# Interface changes in an antibody Fv designed against putative oocyte-secreted protein 1 homolog

The target was putative oocyte-secreted protein 1 homolog from placental mammals, or possibly one domain of it.

Target sequence: MKTILGFKGLFYLHSLIWTCAGDWSAIQVHCTQFWFFARIKPTIFYNLYVNPDEVFLGDGCHVTHVLPNVYYEFFYHPHDCGIVTQPLQEVLLLKTKIRYISRDSTVRSEMPLSCVVHKQKCQ

Starting Fv: VH: QVQLQQSGPRLVRPSQTLSLTCAISGDSVSSKTALWSWIRQSPSRGLEWLGRTFLGQKWRNDYAVSVKSRITVNPDTSRNQFTLQLNSVTPEDTALYYCARLYVRDFIFAFDYWGQGTLVTVSS VL: QSALTQPASVSGSPGQSITISCTGTSSNIGRVDSVSWYQQHPDKAPKVLLYDVSKRPSGVSSRFSGSKSGNTASLTISGLQAEDQADYHCSSFSIEAPNVFGGGTKLTVL

Here is the predicted structure of the unmutated complex.
Amino acid sequence: MKTILGFKGLFYLHSLIWTCAGDWSAIQVHCTQFWFFARIKPTIFYNLYVNPDEVFLGDGCHVTHVLPNVYYEFFYHPHDCGIVTQPLQEVLLLKTKIRYISRDSTVRSEMPLSCVVHKQKCQ
Amino acid sequence: QVQLQQSGPRLVRPSQTLSLTCAISGDSVSSKTALWSWIRQSPSRGLEWLGRTFLGQKWRNDYAVSVKSRITVNPDTSRNQFTLQLNSVTPEDTALYYCARLYVRDFIFAFDYWGQGTLVTVSS
Amino acid sequence: QSALTQPASVSGSPGQSITISCTGTSSNIGRVDSVSWYQQHPDKAPKVLLYDVSKRPSGVSSRFSGSKSGNTASLTISGLQAEDQADYHCSSFSIEAPNVFGGGTKLTVL
């Protein structure tokens, strides 16, 4: 199941800039209550080609795997990286962001991510 | 090539603690693409995942509900190994114990390297 | 008892195809992309045959194939050979637990 990512958790994001700043097709997100996985293309931010050391998950989590010139991957526990867990009736919502910080720290950008975990009701 | 070498006692008395060690060569216990796991096998239950340790933003553990109150899995970065401790054992804990690496790179989620196995008997 | 249900045994003759099923729930098979299969010969550790439902690691014969439909994953072995006689285990990342295993299936080659 691919999440319908995007603007579902955007209530306080930098929405003053149009979404054309990022390419939503460049992100894949998978999660369970035990792991959070994201894969991004280096072209995720329009007009930029990001390097692995310039992109982070949440509060500063580094890329965990690089496929050169194809994908960068993040694999972490749902309680890592400042990922916010919001319980809802039948689901658990995990909220975070991809952050870009240029090497000289002069350019910064963010893209929100969310992932829905459906809880198993019975054993 | 990654190799997992197990060690530890083969006989443990009831109510005592079962302790096993898994030494890693060809990889690091601190690898960001590996989850270091313990799995046991018995004729009546087949393969049973017990728990794991891995380094995310910090060291994390996940344990099977059936043993969660009795199990501890710890990394040892200085010796490049990880351990299993299972407290208060009963004869039902008699099994063949394996350590294994769960590999999580390139969407590969599989136990690709296993230790040789240690048959642990819990008896008088 | 096991979170994933496999037949206890299956058998086939050399050259035939056989299929081993692994049935769970939507939370551990149906909605999970991470289903793997392991082959275990007597007195040996398990060896991975398939991951992500149908992908083969390097060195695993194309005679082994996998699929998933609904809450059931399947391992198919075509062109059955004597060395295929072993135990076969399925596993998944579960929403409820990090990994679960099936009860195992003993394959006998007649």
């Amino acid at each position: 199941m691919k999440t319908i990512l995007g603007f579902k958790g955007l209530f306080y994001l930098h929405s003053l800039i149009w979404t054309c700043a990022g390419d939503w097709s460049a992100i894949q997100v998978h999660c369970t209550q035990f792991w959070f996985f994201a894969r991004i293309k280096p072209t995720i931010f329009y007009n930029l080609y990001v390097n692995p050391d310039e992109v982070f998950l949440g509060d500063g989590c580094h890329v965990t795997h690089v496929l050169p010139n194809v994908y960068y991957e993040f694999f972490y526990h749902p309680h890592d990286c400042g990922i916010v867990t919001q319980p809802l009736q039948e689901v658990l919502l995990l909220k975070t962001k991809i952050r870009y910080i240029s090497r000289d720290s002069t350019v910064r950008s963010e893209m929100p991510l969310s992932c829905v975990v459906h809880k198993q009701k019975c054993q | 090539q990654v190799q997992l070498q197990q060690s530890g006692p083969r006989l443990v008395r009831p109510s005592q603690t079962l302790s096993l060690t898994c030494a890693i060569s060809g990889d690091s216990v601190s690898s960001k693409t590996a989850l270091w796991s313990w799995i046991r096998q018995s004729p009546s239950r087949g393969l049973e995942w017990l728990g794991r340790t891995f380094l995310g933003q910090k060291w994390r553990n996940d344990y099977a509900v059936s043993v969660k109150s009795r199990i501890t899995v710890n990394p040892d970065t200085s010796r490049n190994q990880f351990t299993l401790q299972l407290n208060s054992v009963t004869p039902e804990d008699t099994a063949l114990y394996y350590c294994a690496r769960l590999y999580v790179r390139d969407f590969i989620f599989a136990f690709d390297y296993w230790g040789q196995g240690t048959l642990v008997t819990v008896s008088s | 008892q096991s979170a994933l249900t496999q037949p206890a045994s299956v058998s086939g003759s050399p050259g035939q195809s056989i299929t081993i099923s692994c049935t769970g729930t939507s939370s551990n098979i149906g909605r999970v992309d991470s289903v793997s299969w392991y082959q275990q010969h007597p007195d040996k550790a398990p060896k991975v045959l398939l991951y992500d439902v149908s992908k083969r690691p390097s060195g695993v014969s194309s005679r082994f194939s996998g699929s998933k439909s609904g809450n059931t994953a399947s391992l198919t072995i075509s062109g059955l050979q004597a060395e295929d006689q072993a135990d076969y285990h399925c596993s998944s990342f579960s929403i409820e637990a990090p990994n679960v295993f099936g009860g195992g299936t003993k394959l006998t080659v007649l």

The site spanned strands bearing aromatic residues (W35, F37, F75), histidines (H30, H65, H118) and charged residues (R39, E73), together with loops carrying F34, D59, H77, D80 and Q120. Numbering is sequential along each chain. Binder residues are marked VH or VL, and unmarked residues belong to the target.

All structures and effects on binding were computational judgments of a predicted interface, not measurements. Each mutant was built on and compared with the best design so far, termed the template.

## 1. VL F93E

With VL F93E, the Fv was predicted to bind more tightly. The original phenylalanine in CDR-L3 lay against W35. Glutamate kept that contact and added a hydrogen bond to it, suggesting that an acceptor for the indole NH suited this spot better than a purely nonpolar ring. The mutant became the template.

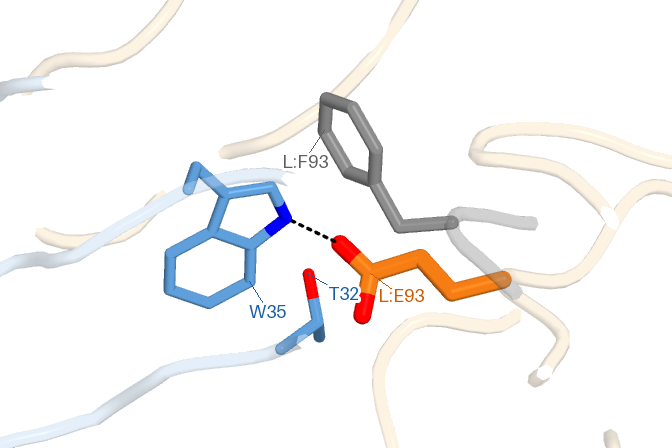
VL F93E beside T32 and W35, with the old side chain gray, the new one orange and target residues blue. Dashes in these pictures mark polar contacts in a single prediction; some don't hold up in repeat predictions, and the text doesn't count them.

## 2. VH T33V and VL P98R

Relative to the template, VH T33V with VL P98R gave weaker predicted binding. Valine in CDR-H1 still met H65, and arginine in CDR-L3 still met F34. Elsewhere, VH F107 gained contact with Q28 and R39, but VH R52 lost its hydrogen bond to the F34 backbone. Removing a rigid proline may have disturbed that region, although neither change was tested alone. Both were discarded.

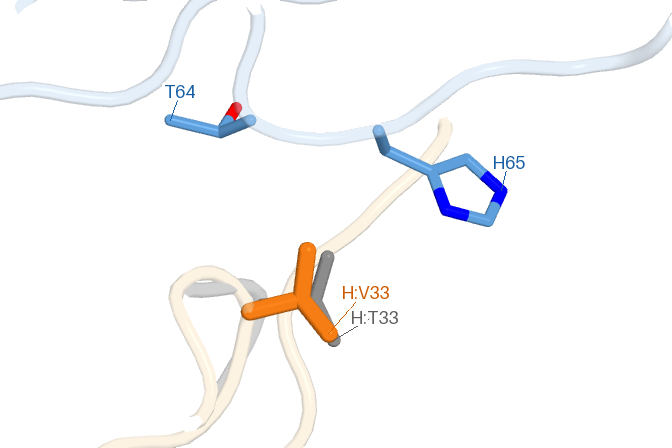
VH T33V with target residues T64 and H65.

## 3. VH G56N and VH F107V

Computed affinity after VH G56N and VH F107V was greatly reduced. In the template, the CDR-H2 glycine only grazed Y76 and D80, whereas the CDR-H3 phenylalanine rested against H30, W35 and F37. The mutant could not be placed reliably on the target. Valine may have been too small for that aromatic patch, or CDR-H2 may have needed glycine's flexibility. The template was retained.

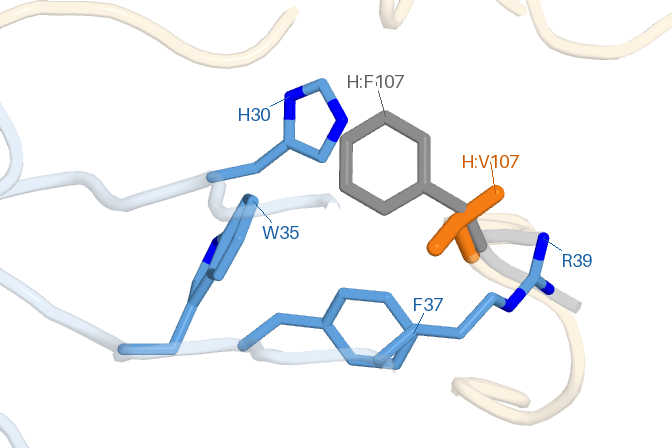
VH F107V, laid onto the template's pose, with H30, W35, F37 and R39.

## 4. VH L35I and VH F54T

With VH L35I and VH F54T, the complex was expected to form about as readily as before. Isoleucine in CDR-H1 preserved leucine's packing against F75. Threonine in CDR-H2 gave up the ring's contacts with F75 and H77, while VH F107 picked up Q28. The ring therefore appeared dispensable here, unless its loss was offset. Neither change was kept.

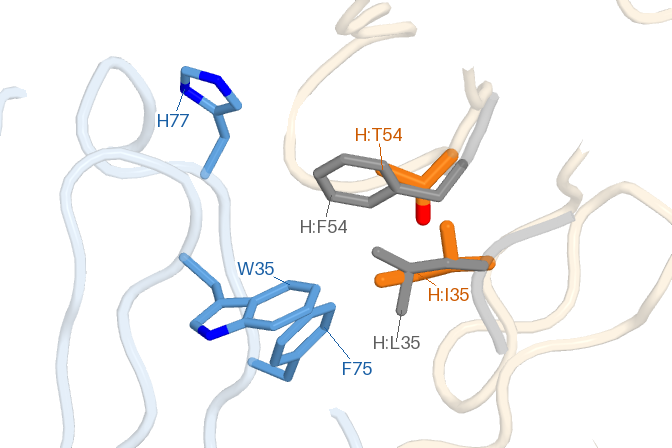
VH F54T and VH L35I with W35, F75 and H77.

## 5. VH R105S

Once VH R105S was introduced, the modelled Fv bound more tightly. Like the arginine it replaced in CDR-H3, serine packed against and hydrogen-bonded to H65, and it also bonded to E73. Nearby, VH F107 gained contact with Q28 and R39. Shedding a long, flexible side chain may have let the loop settle against the strands. This change was carried forward.

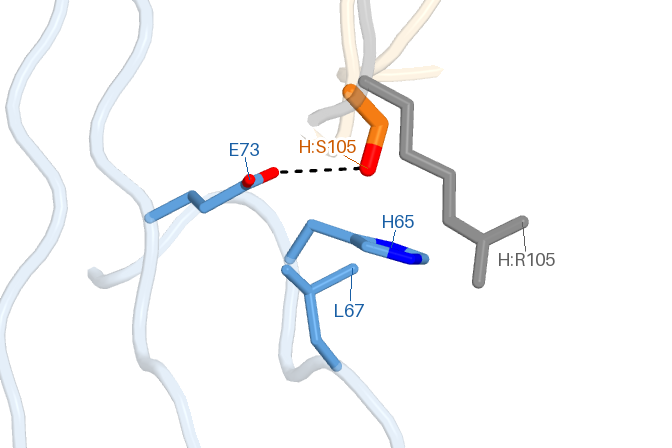
VH R105S with H65, L67 and E73.

## 6. VH F54Y and VH S105G

Against the template, VH F54Y with VH S105G was predicted to bind far more strongly. Tyrosine kept the contact with F75 but not H77, and glycine gave up serine's hydrogen bonds, only skimming H65 and E73. VH F107 exchanged Q28 for W35, while VH R52 and VH R60 lost hydrogen bonds to the backbones of F34 and H79, respectively.

These contacts, mostly losses, did not readily explain the gain. A minimal residue at VH 105 may have helped CDR-H3 fit, consistent with mutant 5, but the tyrosine could also have been responsible. Both changes entered the template.

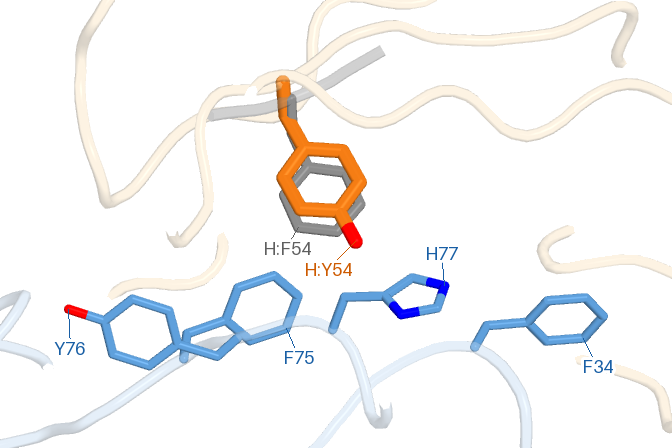
VH F54Y with F34, F75, Y76 and H77.

## 7. VH Y103H

Predicted affinity after VH Y103H fell sharply. This CDR-H3 tyrosine had only brushed H65, and histidine made no persistent target contact. New contacts from VH R60 to H79 and from VL E96 to Q120 left the decline unexplained. The tyrosine may have supported the shape of its own loop, and it stayed in the template.

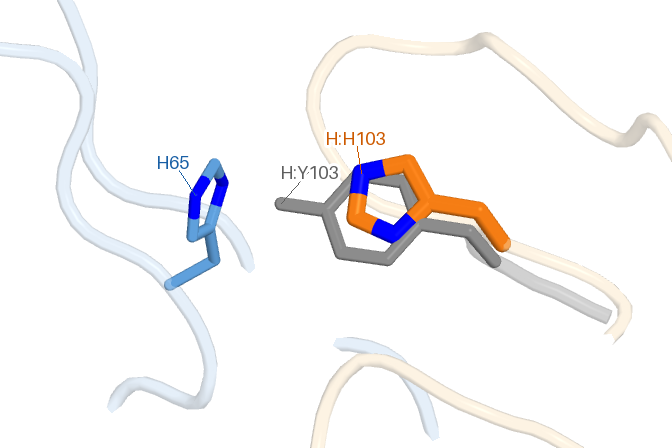
VH Y103H with target residue H65.

## 8. VL S27T

With VL S27T, the complex was expected to form about as readily as the template's. Serine and threonine at this CDR-L1 position both made only glancing contact with Q120, so a small hydroxyl-bearing residue of either kind seemed acceptable. The change was not adopted.

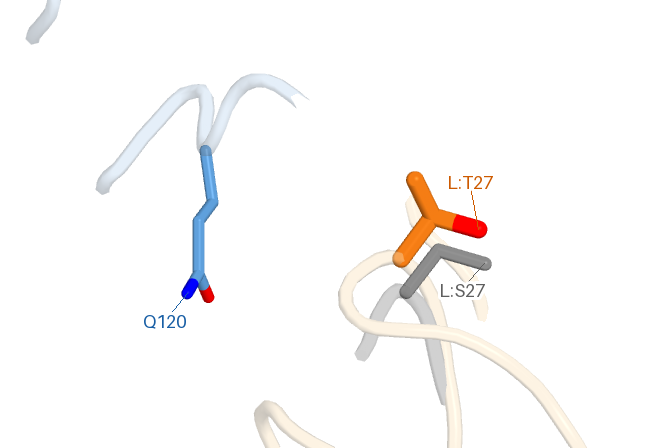
VL S27T with target residue Q120.

## 9. VH G56Q

Carrying VH G56Q, the Fv was predicted to bind more loosely. Where glycine had hardly reached Y76 and D80, glutamine packed against F75, Y76 and H77 and hydrogen-bonded to the H77 backbone. Across the interface, VL E93 gained contacts with T32 and F34 but lost its packing against W35. The added side chain may have strained CDR-H2 or shifted the Fv, outweighing the new contacts. Glycine was retained.

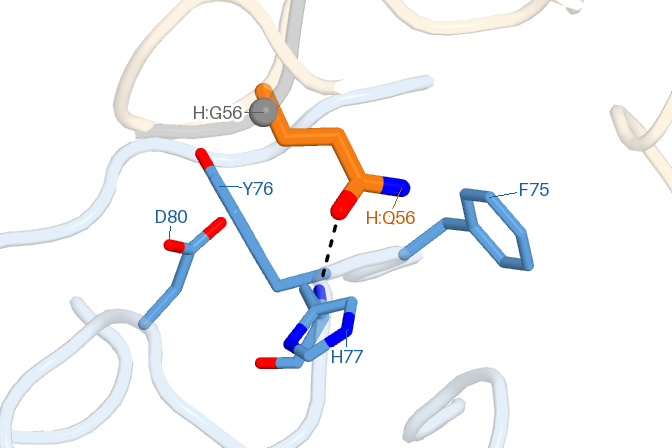
VH G56Q with F75, Y76, H77 and D80.

## 10. VL E96D

Compared with the template, VL E96D was roughly equivalent in computed binding. Both acidic residues sat in CDR-L3 at the fringe of Q33 and F34, so shortening the side chain probably sacrificed little. The template was unchanged.

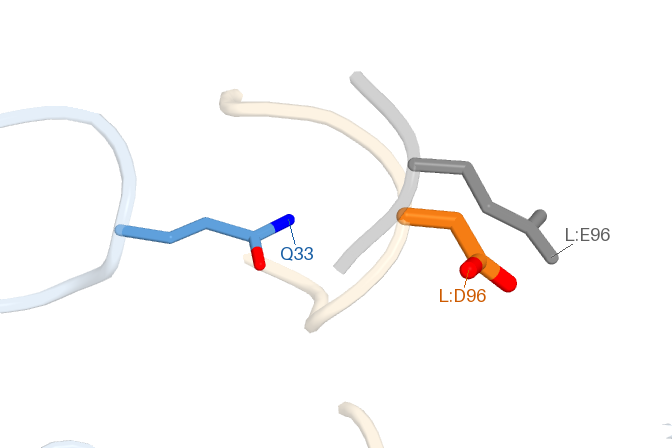
VL E96D with target residue Q33.

## 11. VH Q57N and VL E96Y

Modelled affinity after VH Q57N and VL E96Y was much lower, and no dependable binding pose emerged. The CDR-H2 glutamine had hydrogen-bonded to D59 and the C81 backbone, packed against C61 and D80, and bonded to D80 through its own backbone. Asparagine, one methylene shorter, may have failed to span this network. VL E96 had been peripheral, but harm from a bulky tyrosine there could not be excluded. Both changes were dropped.

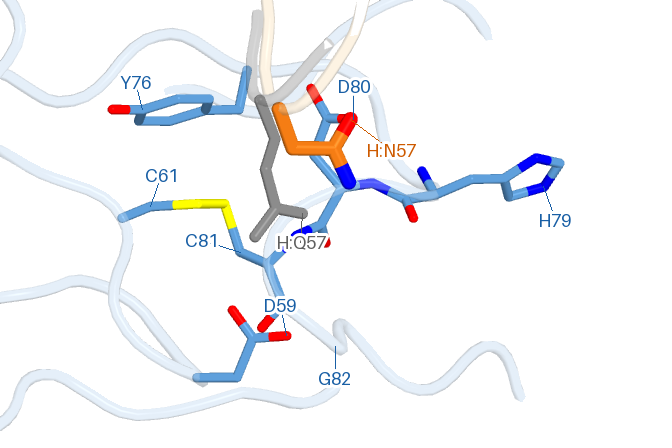
VH Q57N, laid onto the template's pose, with D59, C61, Y76, H79, D80, C81 and G82.

## 12. VL S27I

After VL S27I, the complex was predicted to form far less readily. Serine's marginal contact with Q120 gave way to no lasting contact, and VL I95 also lost its packing against Q120. These small differences did not fully account for the decline. Since threonine had been tolerated, the missing hydroxyl or greater nonpolar bulk may have unsettled the VL loops. Serine was kept.

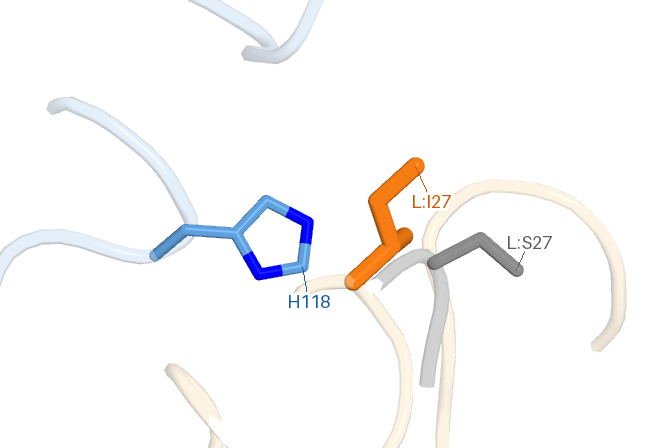
VL S27I with H118, showing the template laid onto the mutant's pose.

## 13. VL R31Q

With VL R31Q, the Fv was computed to bind much as before. The CDR-L1 arginine had lain against H118 and hydrogen-bonded to its backbone, whereas glutamine scarcely reached it. Those interactions apparently contributed little net binding. The change was not carried forward.

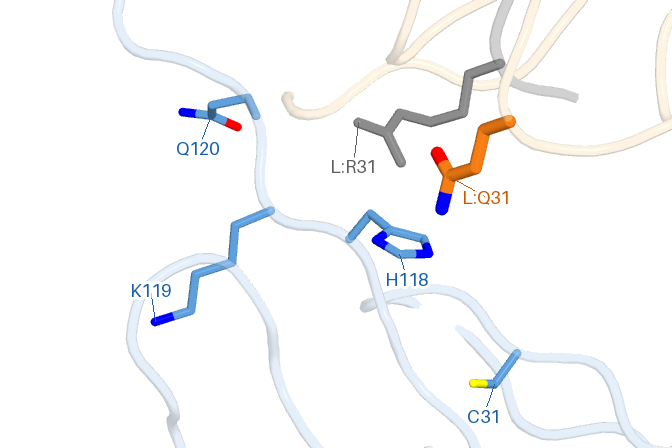
VL R31Q with target residues C31, H118, K119 and Q120.

## 14. VH D106Y and VH F107R

Relative to the template, VH D106Y with VH F107R had weaker predicted binding. In CDR-H3, tyrosine removed aspartate's like-charge approach to E73 and packed against H65, L67 and P68, but the salt bridge to R39 gave way to a backbone hydrogen bond. Arginine kept phenylalanine's contacts with H30 and F37 but lost W35. Losing the salt bridge, losing aromatic packing or placing positive charge near R39 could each have contributed. Neither change was adopted.

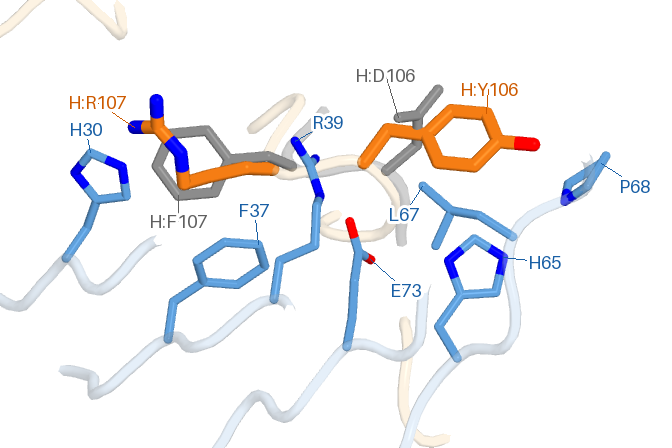
VH D106Y and VH F107R with H30, F37, R39, H65, L67, P68 and E73.

## 15. VL R31N and VL E93D

Computed affinity after VL R31N and VL E93D dropped steeply. Asparagine lost the hold on H118, while aspartate kept the hydrogen bond to W35 but no longer packed against it. Because loosening the H118 contact had been tolerated in mutant 13, the shorter acid was the likelier cause, although it was not tested alone. The template was retained.

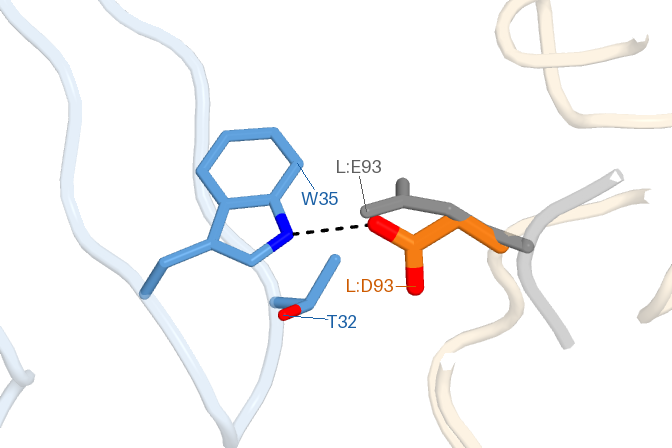
VL E93D with target residues T32 and W35.

## 16. VH F107W

With VH F107W, the complex was expected to form about as readily as before. Tryptophan covered H30, W35 and F37 as phenylalanine had, suggesting that the patch accepted either large aromatic. The neighbouring VH D106 lost its salt bridge to R39 and gained a hydrogen bond to H65. Phenylalanine was kept.

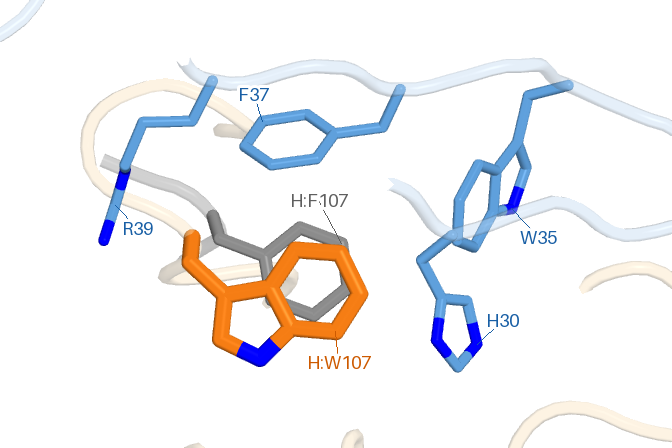
VH F107W with H30, W35, F37 and R39.

## Final design and preferences of the site

Mutant 6 was the best design overall and was predicted to bind far more strongly than the starting Fv. It carried VL F93E, VH F54Y and VH R105G, the last by way of serine.

Final Fv: VH: QVQLQQSGPRLVRPSQTLSLTCAISGDSVSSKTALWSWIRQSPSRGLEWLGRTYLGQKWRNDYAVSVKSRITVNPDTSRNQFTLQLNSVTPEDTALYYCARLYVGDFIFAFDYWGQGTLVTVSS VL: QSALTQPASVSGSPGQSITISCTGTSSNIGRVDSVSWYQQHPDKAPKVLLYDVSKRPSGVSSRFSGSKSGNTASLTISGLQAEDQADYHCSSESIEAPNVFGGGTKLTVL

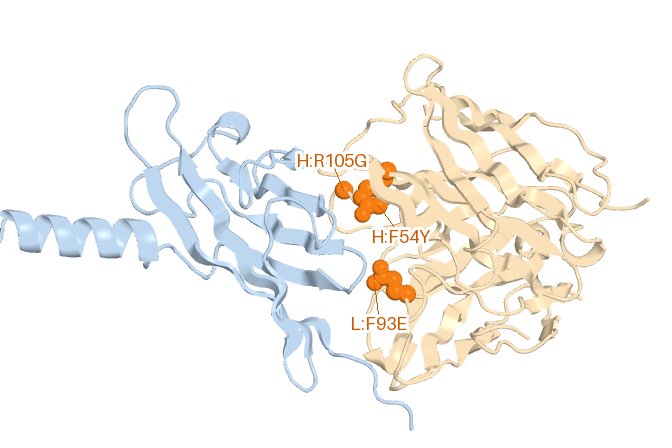
The final complex, with the target pale blue, the binder pale orange and side chains that differ from the start as orange spheres.

The predictions favored nonpolar coverage of the target's aromatic strands. VH L35, VH Y54, VH V104 and VH F109 gathered around F75, and a large aromatic at VH 107 covered H30, W35 and F37. Polar contacts flanked this core: glutamate at VL 93 both packed against and hydrogen-bonded to W35, glutamine at VH 57 bridged the D59 and D80 loops, and aspartate at VH 106 paired with R39, though that salt bridge appeared replaceable. A small residue at VH 105, glycine at VH 56, tyrosine at VH 103 and serine or threonine at VL 27 were also favored, despite little direct contact in the final design.

The predictions argued against glutamine at VH 56, histidine at VH 103 and isoleucine at VL 27. Less certainly, because the evidence came from paired changes, they also disfavored shortening VH Q57 or VL E93 and removing the aromatic ring at VH 107.